Biochemist: How does a small helical protein grip a surface where exposed hydrophobic side chains lie beside charges of both signs? That is the problem on this 2Fe-2S ferredoxin from Azovibrio restrictus.

The target sequence is: MFFFRKAPAHTVTVLPNPEVCPAGEVVPAMSGKSVVEILLDGDVEISHSCQMQCACTTCHIYVMEGEQFMTPMGAEEDRMLDQIQDRRRWSRLACQTVFEGGGDVVVEIRN

The starting minibinder, our first baseline, is: PSVEDFLAFIQRVIYYIRREMERGGGEDEERLLRIIDIALEIVEAFLEFLEENKAPDDVIRRAKIMLIFLRSLRYRLRNQD

Predicted starting complex, target first:
């Protein structure tokens, strides 16, 4: 609430997820933060047991808009994503995806 | 019909679309795209109505999220694999 008294420069829209955010959510995006950090700062409870180590796939998301405003996928992230049955070309690990600014982002939490 | 009734209806449509997409099958793709396109027209008109009538920001935000979600589902259905 307090964070929206002034409009943020950019936002992350979280699409509805029945377990985490049933109606979806809009949270402020801060450059230099991972998607895990952005969502947690906005009180969206994404799984984050491996948020900085790329050791699991619990933070799997789809990036539906704004991929160009995120850091590119690294080889280790790519390898981890290969273990996921519902991997798509828009799949990322939220702990490895850092917002660099420049525009709005839309994500869906898969786990 | 109330605003909340309308939001509930669109949520049921979105749930139906998601469930049908998870079942798969190319035969359903054209039908689902038509359903999505109709839902998009309805939500777009609803959002315009809400904005013209200065509806509460929370209501407008929820409608915008539904619009974005429908567009995302249409994109995914067209670009599977």
């Amino acid at each position: 609430m307090f964070f929206f008294r002034k409009a943020p420069a950019h936002t992350v829209t979280v699409l509805p997820n029945p377990e985490v955010c049933p109606a979806g959510e809009v949270v402020p995006a801060m450059s230099g933060k991972s998607v895990v950090e952005i969502l947690l700062d906005g009180d969206v409870e994404i799984s984050h047991s491996c948020q900085m180590q790329c050791a699991c796939t619990t933070c799997h998301i789809y990036v539906m808009e704004g991929e160009q405003f995120m850091t590119p996928m690294g080889a280790e992230e790519d390898r981890m994503l290969d273990q996921i049955q519902d991997r798509r070309r828009w799949s990322r690990l939220a702990c490895q995806t850092v917002f660099e600014g420049g525009g709005d982002v839309v994500v869906e939490i898969r786990n | 019909p109330s605003v909340e009734d309308f939001l509930a209806f669109i949520q049921r449509v979105i749930y139906y679309i998601r469930r049908e997409m998870e079942r798969g099958g190319g035969e359903d793709e054209e039908r689902l795209l038509r359903i999505i396109d109709i839902a998009l027209e309805i939500v777009e008109a609803f959002l315009e109505f809400l904005e013209e009538n200065k509806a509460p920001d929370d209501v407008i935000r929820r409608a915008k999220i539904m619009l974005i979600f429908l567009r995302s589902l249409r994109y995914r259905l067209r670009n599977q694999d």

Structural biologist: Every structure and outcome here comes from computation, not measurement. The binder starts with its third helix across the target's strands and neighboring loops, and its first helix reaching the target's E108.

Biochemist: Take I65H/I68V/R76F, all in helix 3. I65 lies on the target's P16, G24, E25 and V26, and I68 on its V106. R76 rests on the target's M64 and W90 and forms a salt bridge with E108, near R110.

Structural biologist: That candidate scores far below the baseline and has no reliable pose. A more polar residue at 65, a shorter one at 68 and a lost salt bridge could each contribute.

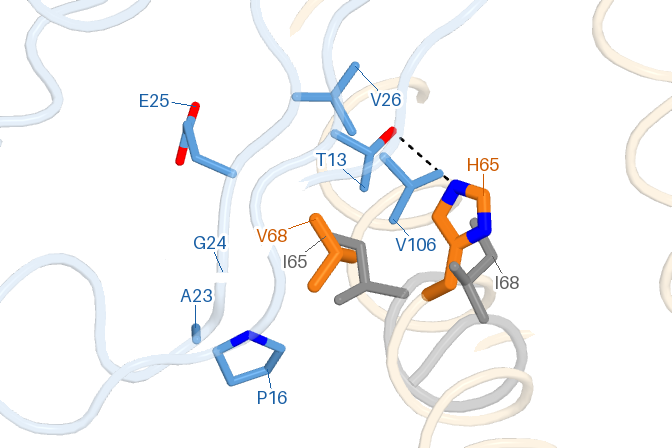
I65H and I68V near target P16, G24, E25, V26 and V106, with old side chains gray, new ones orange and target residues blue. Only one of the repeated predictions is pictured each time, with dashes for its possible hydrogen bonds; the text counts only contacts that most of the models share.

Biochemist: What about R12N in helix 1? That arginine has no lasting contact with the target.

Structural biologist: Computed binding goes up, and R12N joins the baseline. The asparagine makes no lasting contact either, so the interface doesn't explain the gain.

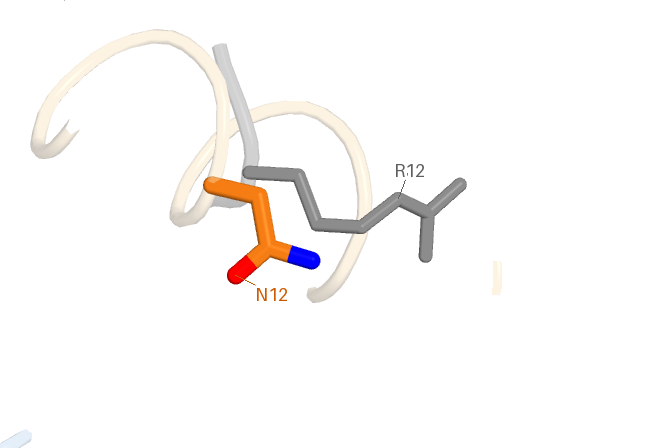
R12N, with no target residue close enough to draw.

Biochemist: And R18Q, also in helix 1? R18 pairs with the target's E108 but sits near its positive R110.

Structural biologist: The modelled interaction gets much weaker. Glutamine only grazes E108, suggesting that the salt bridge outweighs any repulsion from R110.

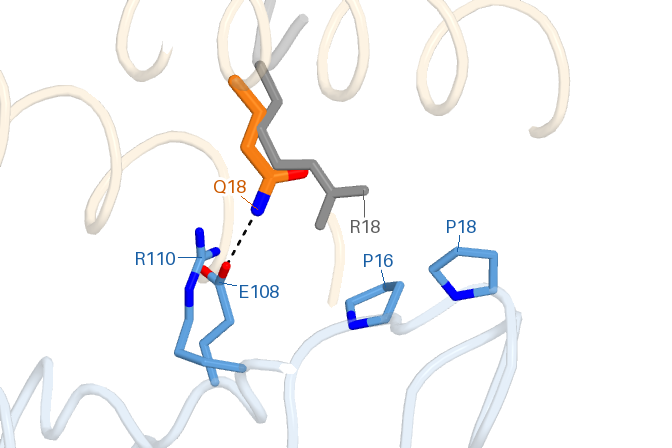
R18Q near target P16, P18, E108 and R110.

Biochemist: What does F69Y/R76Q do in helix 3? F69 covers the target's L15 and P16, while R76 lies on its M64 and W90 and pairs with E108, close to R110.

Structural biologist: It is expected to be a stronger binder, so both mutations stay. Y69 keeps the old packing and now meets and hydrogen-bonds to the target's E108. Q76 also hydrogen-bonds to E108, keeps M64 and W90, and reaches the target's Y62. Removing a positive charge near R110 may help, but this candidate can't separate the two mutations.

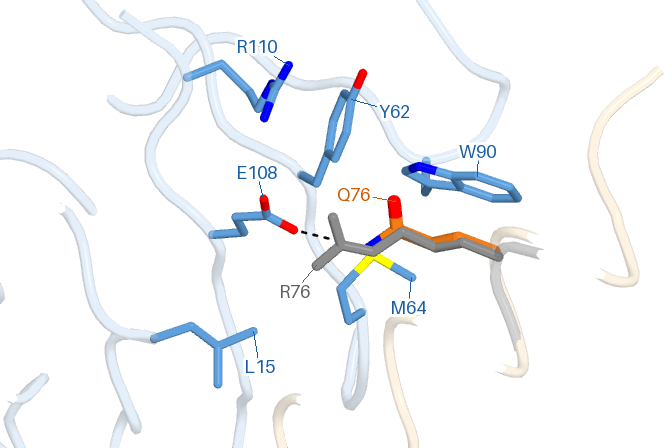
R76Q among target L15, Y62, M64, W90, E108 and R110.

Biochemist: How about I65D/I68L? In this baseline, I65 touches the target's P16, G24 and E25, and I68 its L15 and V106.

Structural biologist: Computed binding falls sharply, with no dependable placement on the target. Aspartate would be costly to bury, especially beside the target's E25, though leucine's different branching might also fit poorly.

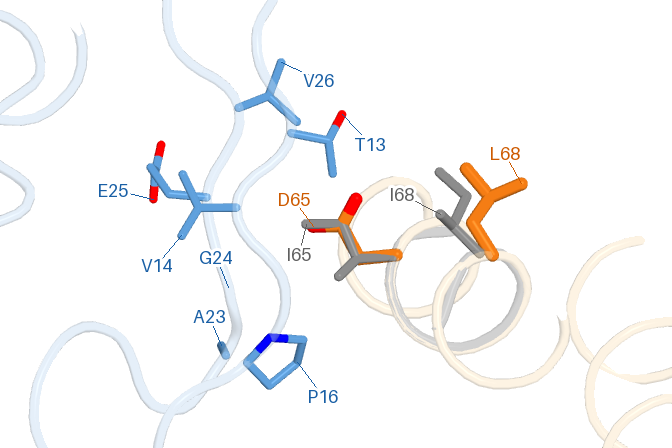
I65D/I68L laid onto the earlier design's pose, near target T13, P16, G24, E25 and V26.

Biochemist: Consider S72A in helix 3, where the serine sits against the target's M64.

Structural biologist: It is computed to be strongly unfavorable, and the pose becomes uncertain. Alanine normally suits a helix, and that modest contact doesn't explain why losing a hydroxyl costs so much.

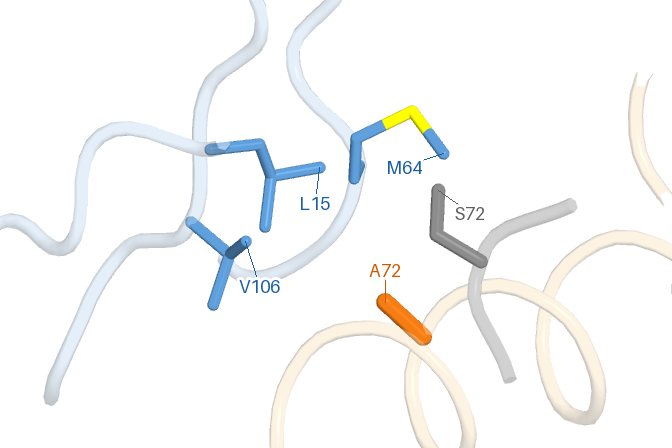
S72A near target L15, M64 and V106.

Biochemist: And D81Q at the binder's C-terminus, where aspartate just brushes the target's R89?

Structural biologist: It scores level with the baseline and isn't kept. Glutamine brushes R89 too, so this end probably contributes little.

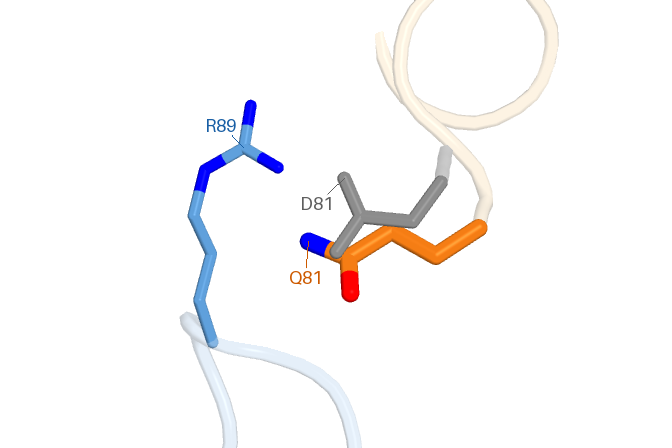
D81Q beside target R89.

Biochemist: Y75 in helix 3 lies against the target's M64 and W90. What happens with Y75E?

Structural biologist: The candidate is expected to be a much weaker binder. Glutamate finds no stable partner, and the interface shifts. Binder I68, Y69 and Q76 lose packing on target L15, E108 and Y62, respectively, while I65 reaches target T13 and Q76 hydrogen-bonds to the M64 backbone. A carboxylate is probably a poor substitute for a ring on that nonpolar patch.

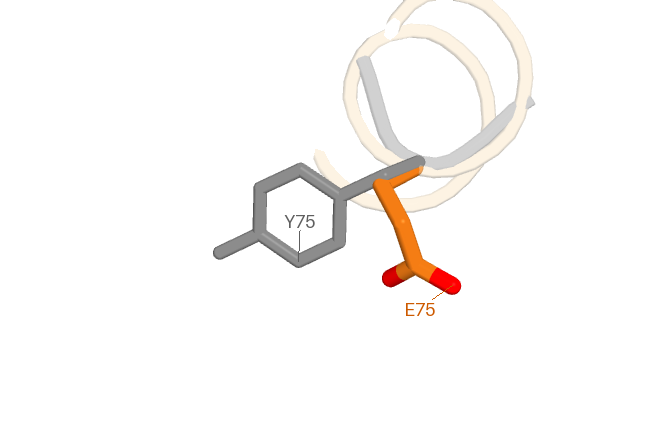
Y75E, with the old binder laid onto the new pose and no target residue close enough to draw.

Biochemist: What about the reversion Y69F? The tyrosine contacts the target's L15, P16 and E108, hydrogen-bonding to the glutamate.

Structural biologist: Computed binding holds steady, and Y69 stays. Phenylalanine keeps the packing without the hydrogen bond. The hydroxyl therefore seems dispensable, which points to R76Q as the main source of the earlier pair's gain.

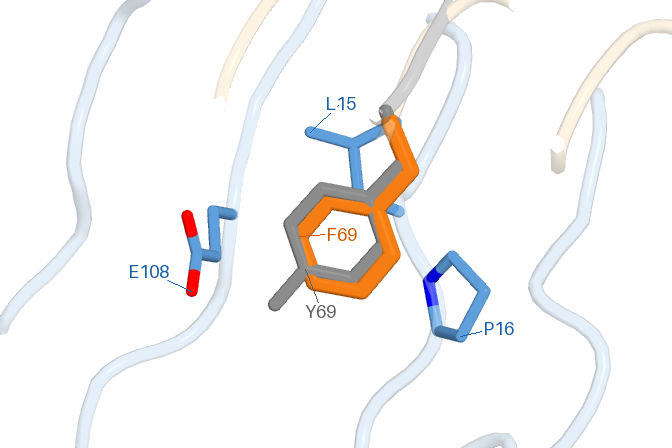
Y69F against target L15, P16 and E108.

Biochemist: And Y15F in helix 1, where the tyrosine rests on the target's P18?

Structural biologist: The modelled interaction gets stronger, making this the baseline. F15 spreads across the target's P16, N17 and P18. Without a hydroxyl that needs water or a partner, the ring may settle more fully against that loop.

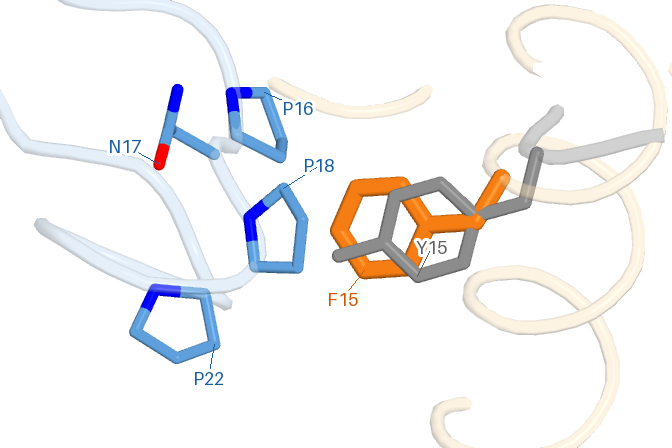
Y15F near target P16, N17, P18 and P22.

Biochemist: How does Y75F fare? That tyrosine still lies on the target's M64 and W90.

Structural biologist: It scores about the same and isn't adopted. Phenylalanine preserves both contacts, although binder I65 slips off target V26. Set beside the glutamate result, this suggests that the ring matters more than its hydroxyl.

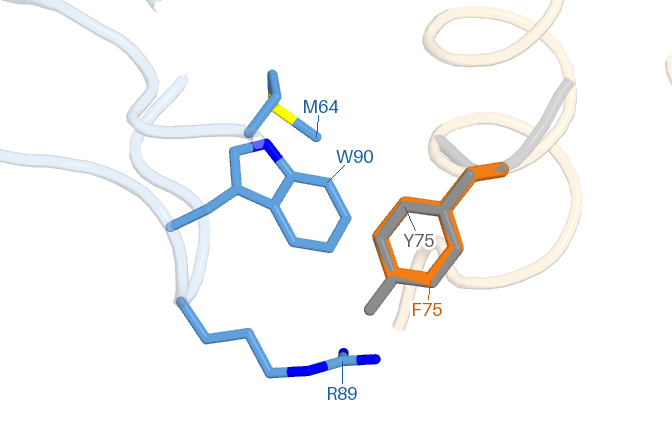
Y75F near target M64, R89 and W90.

Biochemist: Take Q76K. The glutamine touches the target's Y62, M64 and W90 and hydrogen-bonds to E108.

Structural biologist: Computed binding goes down a long way. Lysine keeps the packing and forms a salt bridge with E108, but brings positive charge near the target's R110. Binder S72 gains contact with M64, while F15 loses the target's P16, N17 and P18. Repulsion and the lost loop contacts plausibly outweigh the new ion pair.

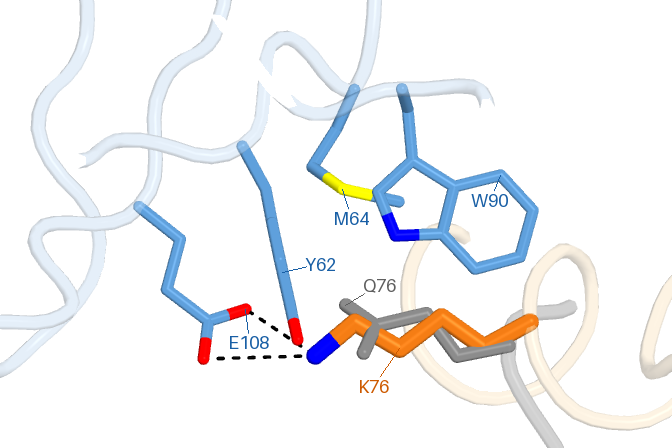
Q76K among target Y62, M64, W90 and E108.

Biochemist: What of E48R/M66L/Y75F? E48 in helix 2 and M66 in helix 3 make no regular target contact, and Y75 covers the target's M64 and W90.

Structural biologist: The modelled interaction is essentially unchanged, so none is carried forward. R48 stays clear, L66 skims the target's P16, and F75 keeps the ring's contacts. Binder I65 again leaves target V26, apparently at little cost.

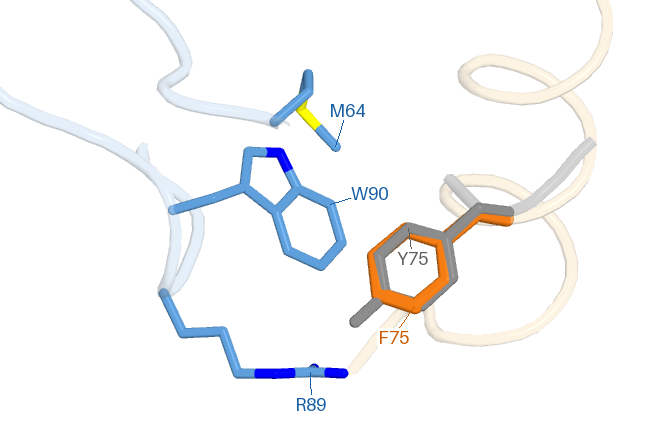
Y75F, one mutation in this candidate, near target M64, R89 and W90.

Biochemist: And R31M, at a helix 2 position with no persistent target contact?

Structural biologist: It is computed to be neutral, and the baseline stands. Methionine doesn't engage the target either, which probably explains the indifference, though binder I65 loses target V26 here too.

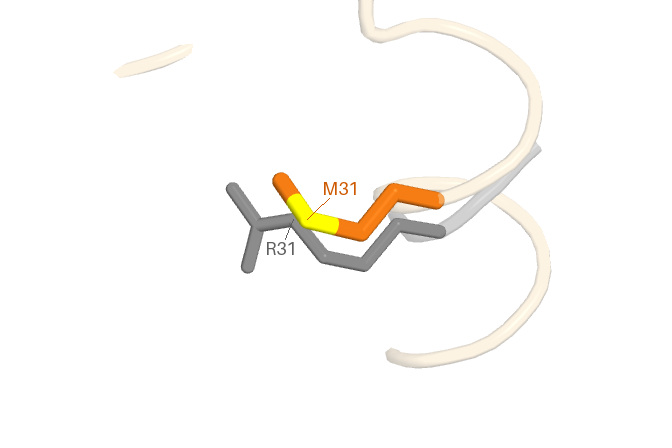
R31M, with no target residue within drawing range.

Biochemist: How about E22D/K54G/R62Q? E22 in helix 1 forms a salt bridge with the target's R110. K54, in a loop, has no consistent contact, and R62 in helix 3 grazes the target's A23.

Structural biologist: This scores above the baseline, and all three are kept. D22 retains the salt bridge, G54 stays out of the interface, and Q62 settles onto A23. Binder Q11 also comes to rest on the target's P22. A closer fit along that loop may be responsible, but no single mutation can take the credit.

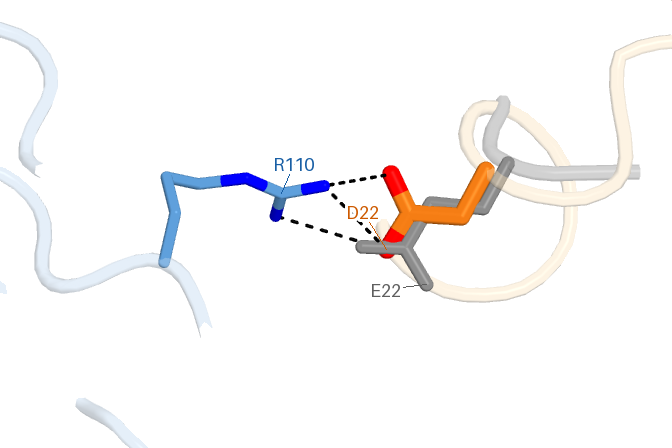
E22D beside target R110.

Biochemist: Consider Q11R/R18K in helix 1. Q11 lies on the target's P22 and hydrogen-bonds to its backbone. R18 pairs with the target's E108 and lies against R110.

Structural biologist: The pair is computed to be highly unfavorable. R11 hardly reaches P22, and K18 keeps the salt bridge but stops packing on R110. Binder Y69 loses its hydrogen bond to E108, while N79 gains one to target R89. Arginine's flat guanidinium may fit position 18 better than lysine does, but the lost P22 contact could equally be the cause.

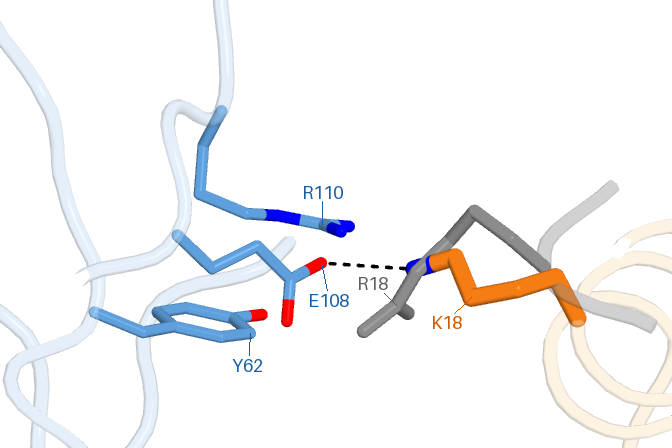
R18K near target Y62, E108 and R110.

Biochemist: And Q11T/Q76R? Q11 holds the target's P22 as before, and Q76 contacts its Y62, M64, W90 and E108.

Structural biologist: It scores far below the baseline. The shorter T11 scarcely meets P22. R76 forms a salt bridge with E108, but loses Y62 and sits near the target's R110, while binder N79 comes off W90. That fits the earlier signs against positive charge at 76, though both mutations may contribute.

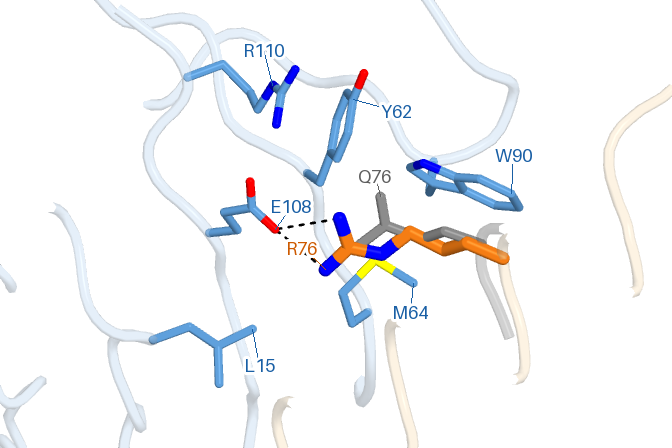
Q76R among target L15, Y62, M64, W90, E108 and R110.

Biochemist: What does R18E do? The arginine lies between the target's E108, its salt-bridge partner, and R110.

Structural biologist: The modelled interaction gets far weaker, and no convincing pose emerges. Glutamate might in principle pair with R110, but it probably meets repulsion from E108 instead.

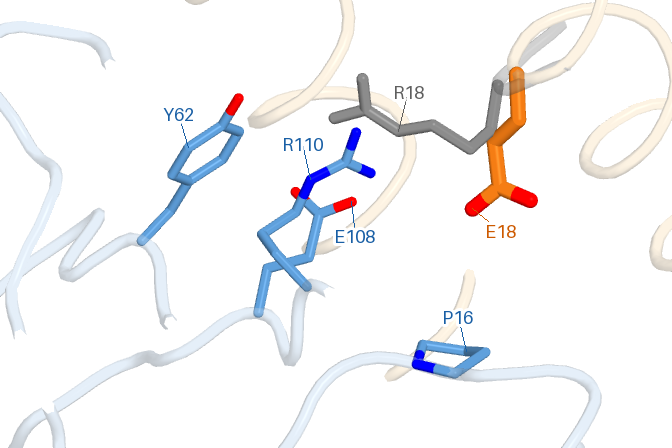
R18E laid onto the earlier design's pose, near target P16, Y62, E108 and R110.

Biochemist: And Q80E in the binder's tail, where glutamine lightly touches the target's R88 and W90?

Structural biologist: Computed binding hardly moves, so Q80 stays. Glutamate does form a salt bridge with R88, but an ion pair at a loose end may gain little over contact with water.

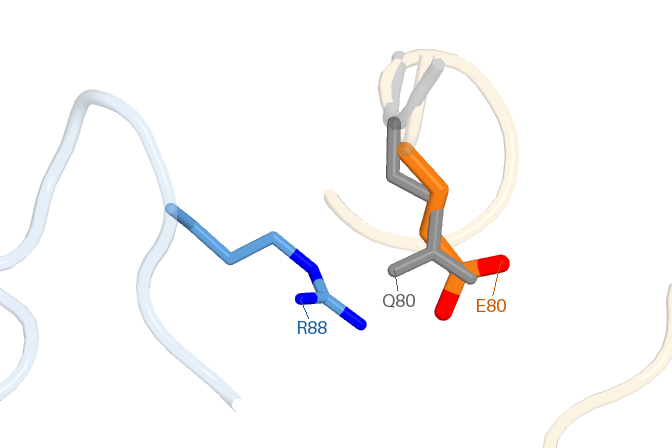
Q80E beside target R88.

Biochemist: Which design comes out best overall?

Structural biologist: The one carrying R12N/Y15F/E22D/K54G/R62Q/F69Y/R76Q. It is expected to be a much stronger binder than the starting design, and its interface is predicted with confidence.

Its sequence is: PSVEDFLAFIQNVIFYIRREMDRGGGEDEERLLRIIDIALEIVEAFLEFLEENGAPDDVIRQAKIMLIYLRSLRYQLRNQD

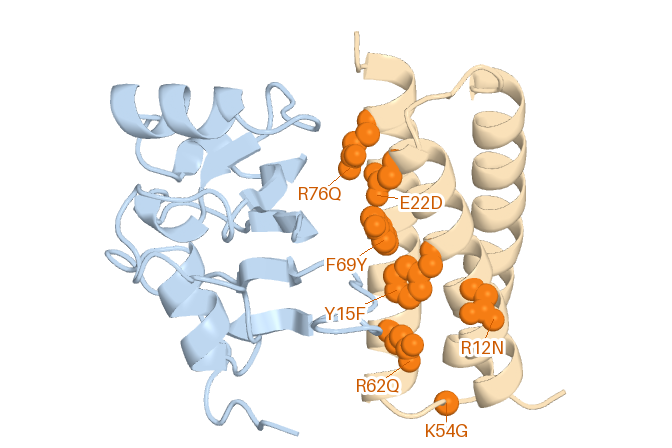
The final complex, with the target pale blue, the binder pale orange and side chains that differ from the start shown as orange spheres.

Biochemist: So what does this target want from a binder?

Structural biologist: The predictions favor a largely nonpolar helical face with carefully placed polar groups. Aromatic rings at binder 69 and 75 cover the target's L15/P16 and M64/W90 patches, with tyrosine and phenylalanine about equal. At binder 15, phenylalanine is preferred to tyrosine against the target's P16 to P18 loop. Binder I65 and I68 fill in over the target's L15, P16, G24 to V26 and V106, though they are only varied together. Serine is preferred to alanine at binder 72, for unclear reasons.

Around the target's E108 and R110, the favored arrangement is arginine at binder 18, neutral glutamine at 76 and an acid at 22. Binder Q11 and Q62 meet the target's P22 and A23, with less certain individual value.

The predictions argue against glutamine or glutamate at binder 18, positive charge at 76, an acid at 75 and probably polar residues at 65. An added salt bridge is no guarantee of stronger computed binding, since it can be neutral at the edge and unfavorable when it brings like charges together.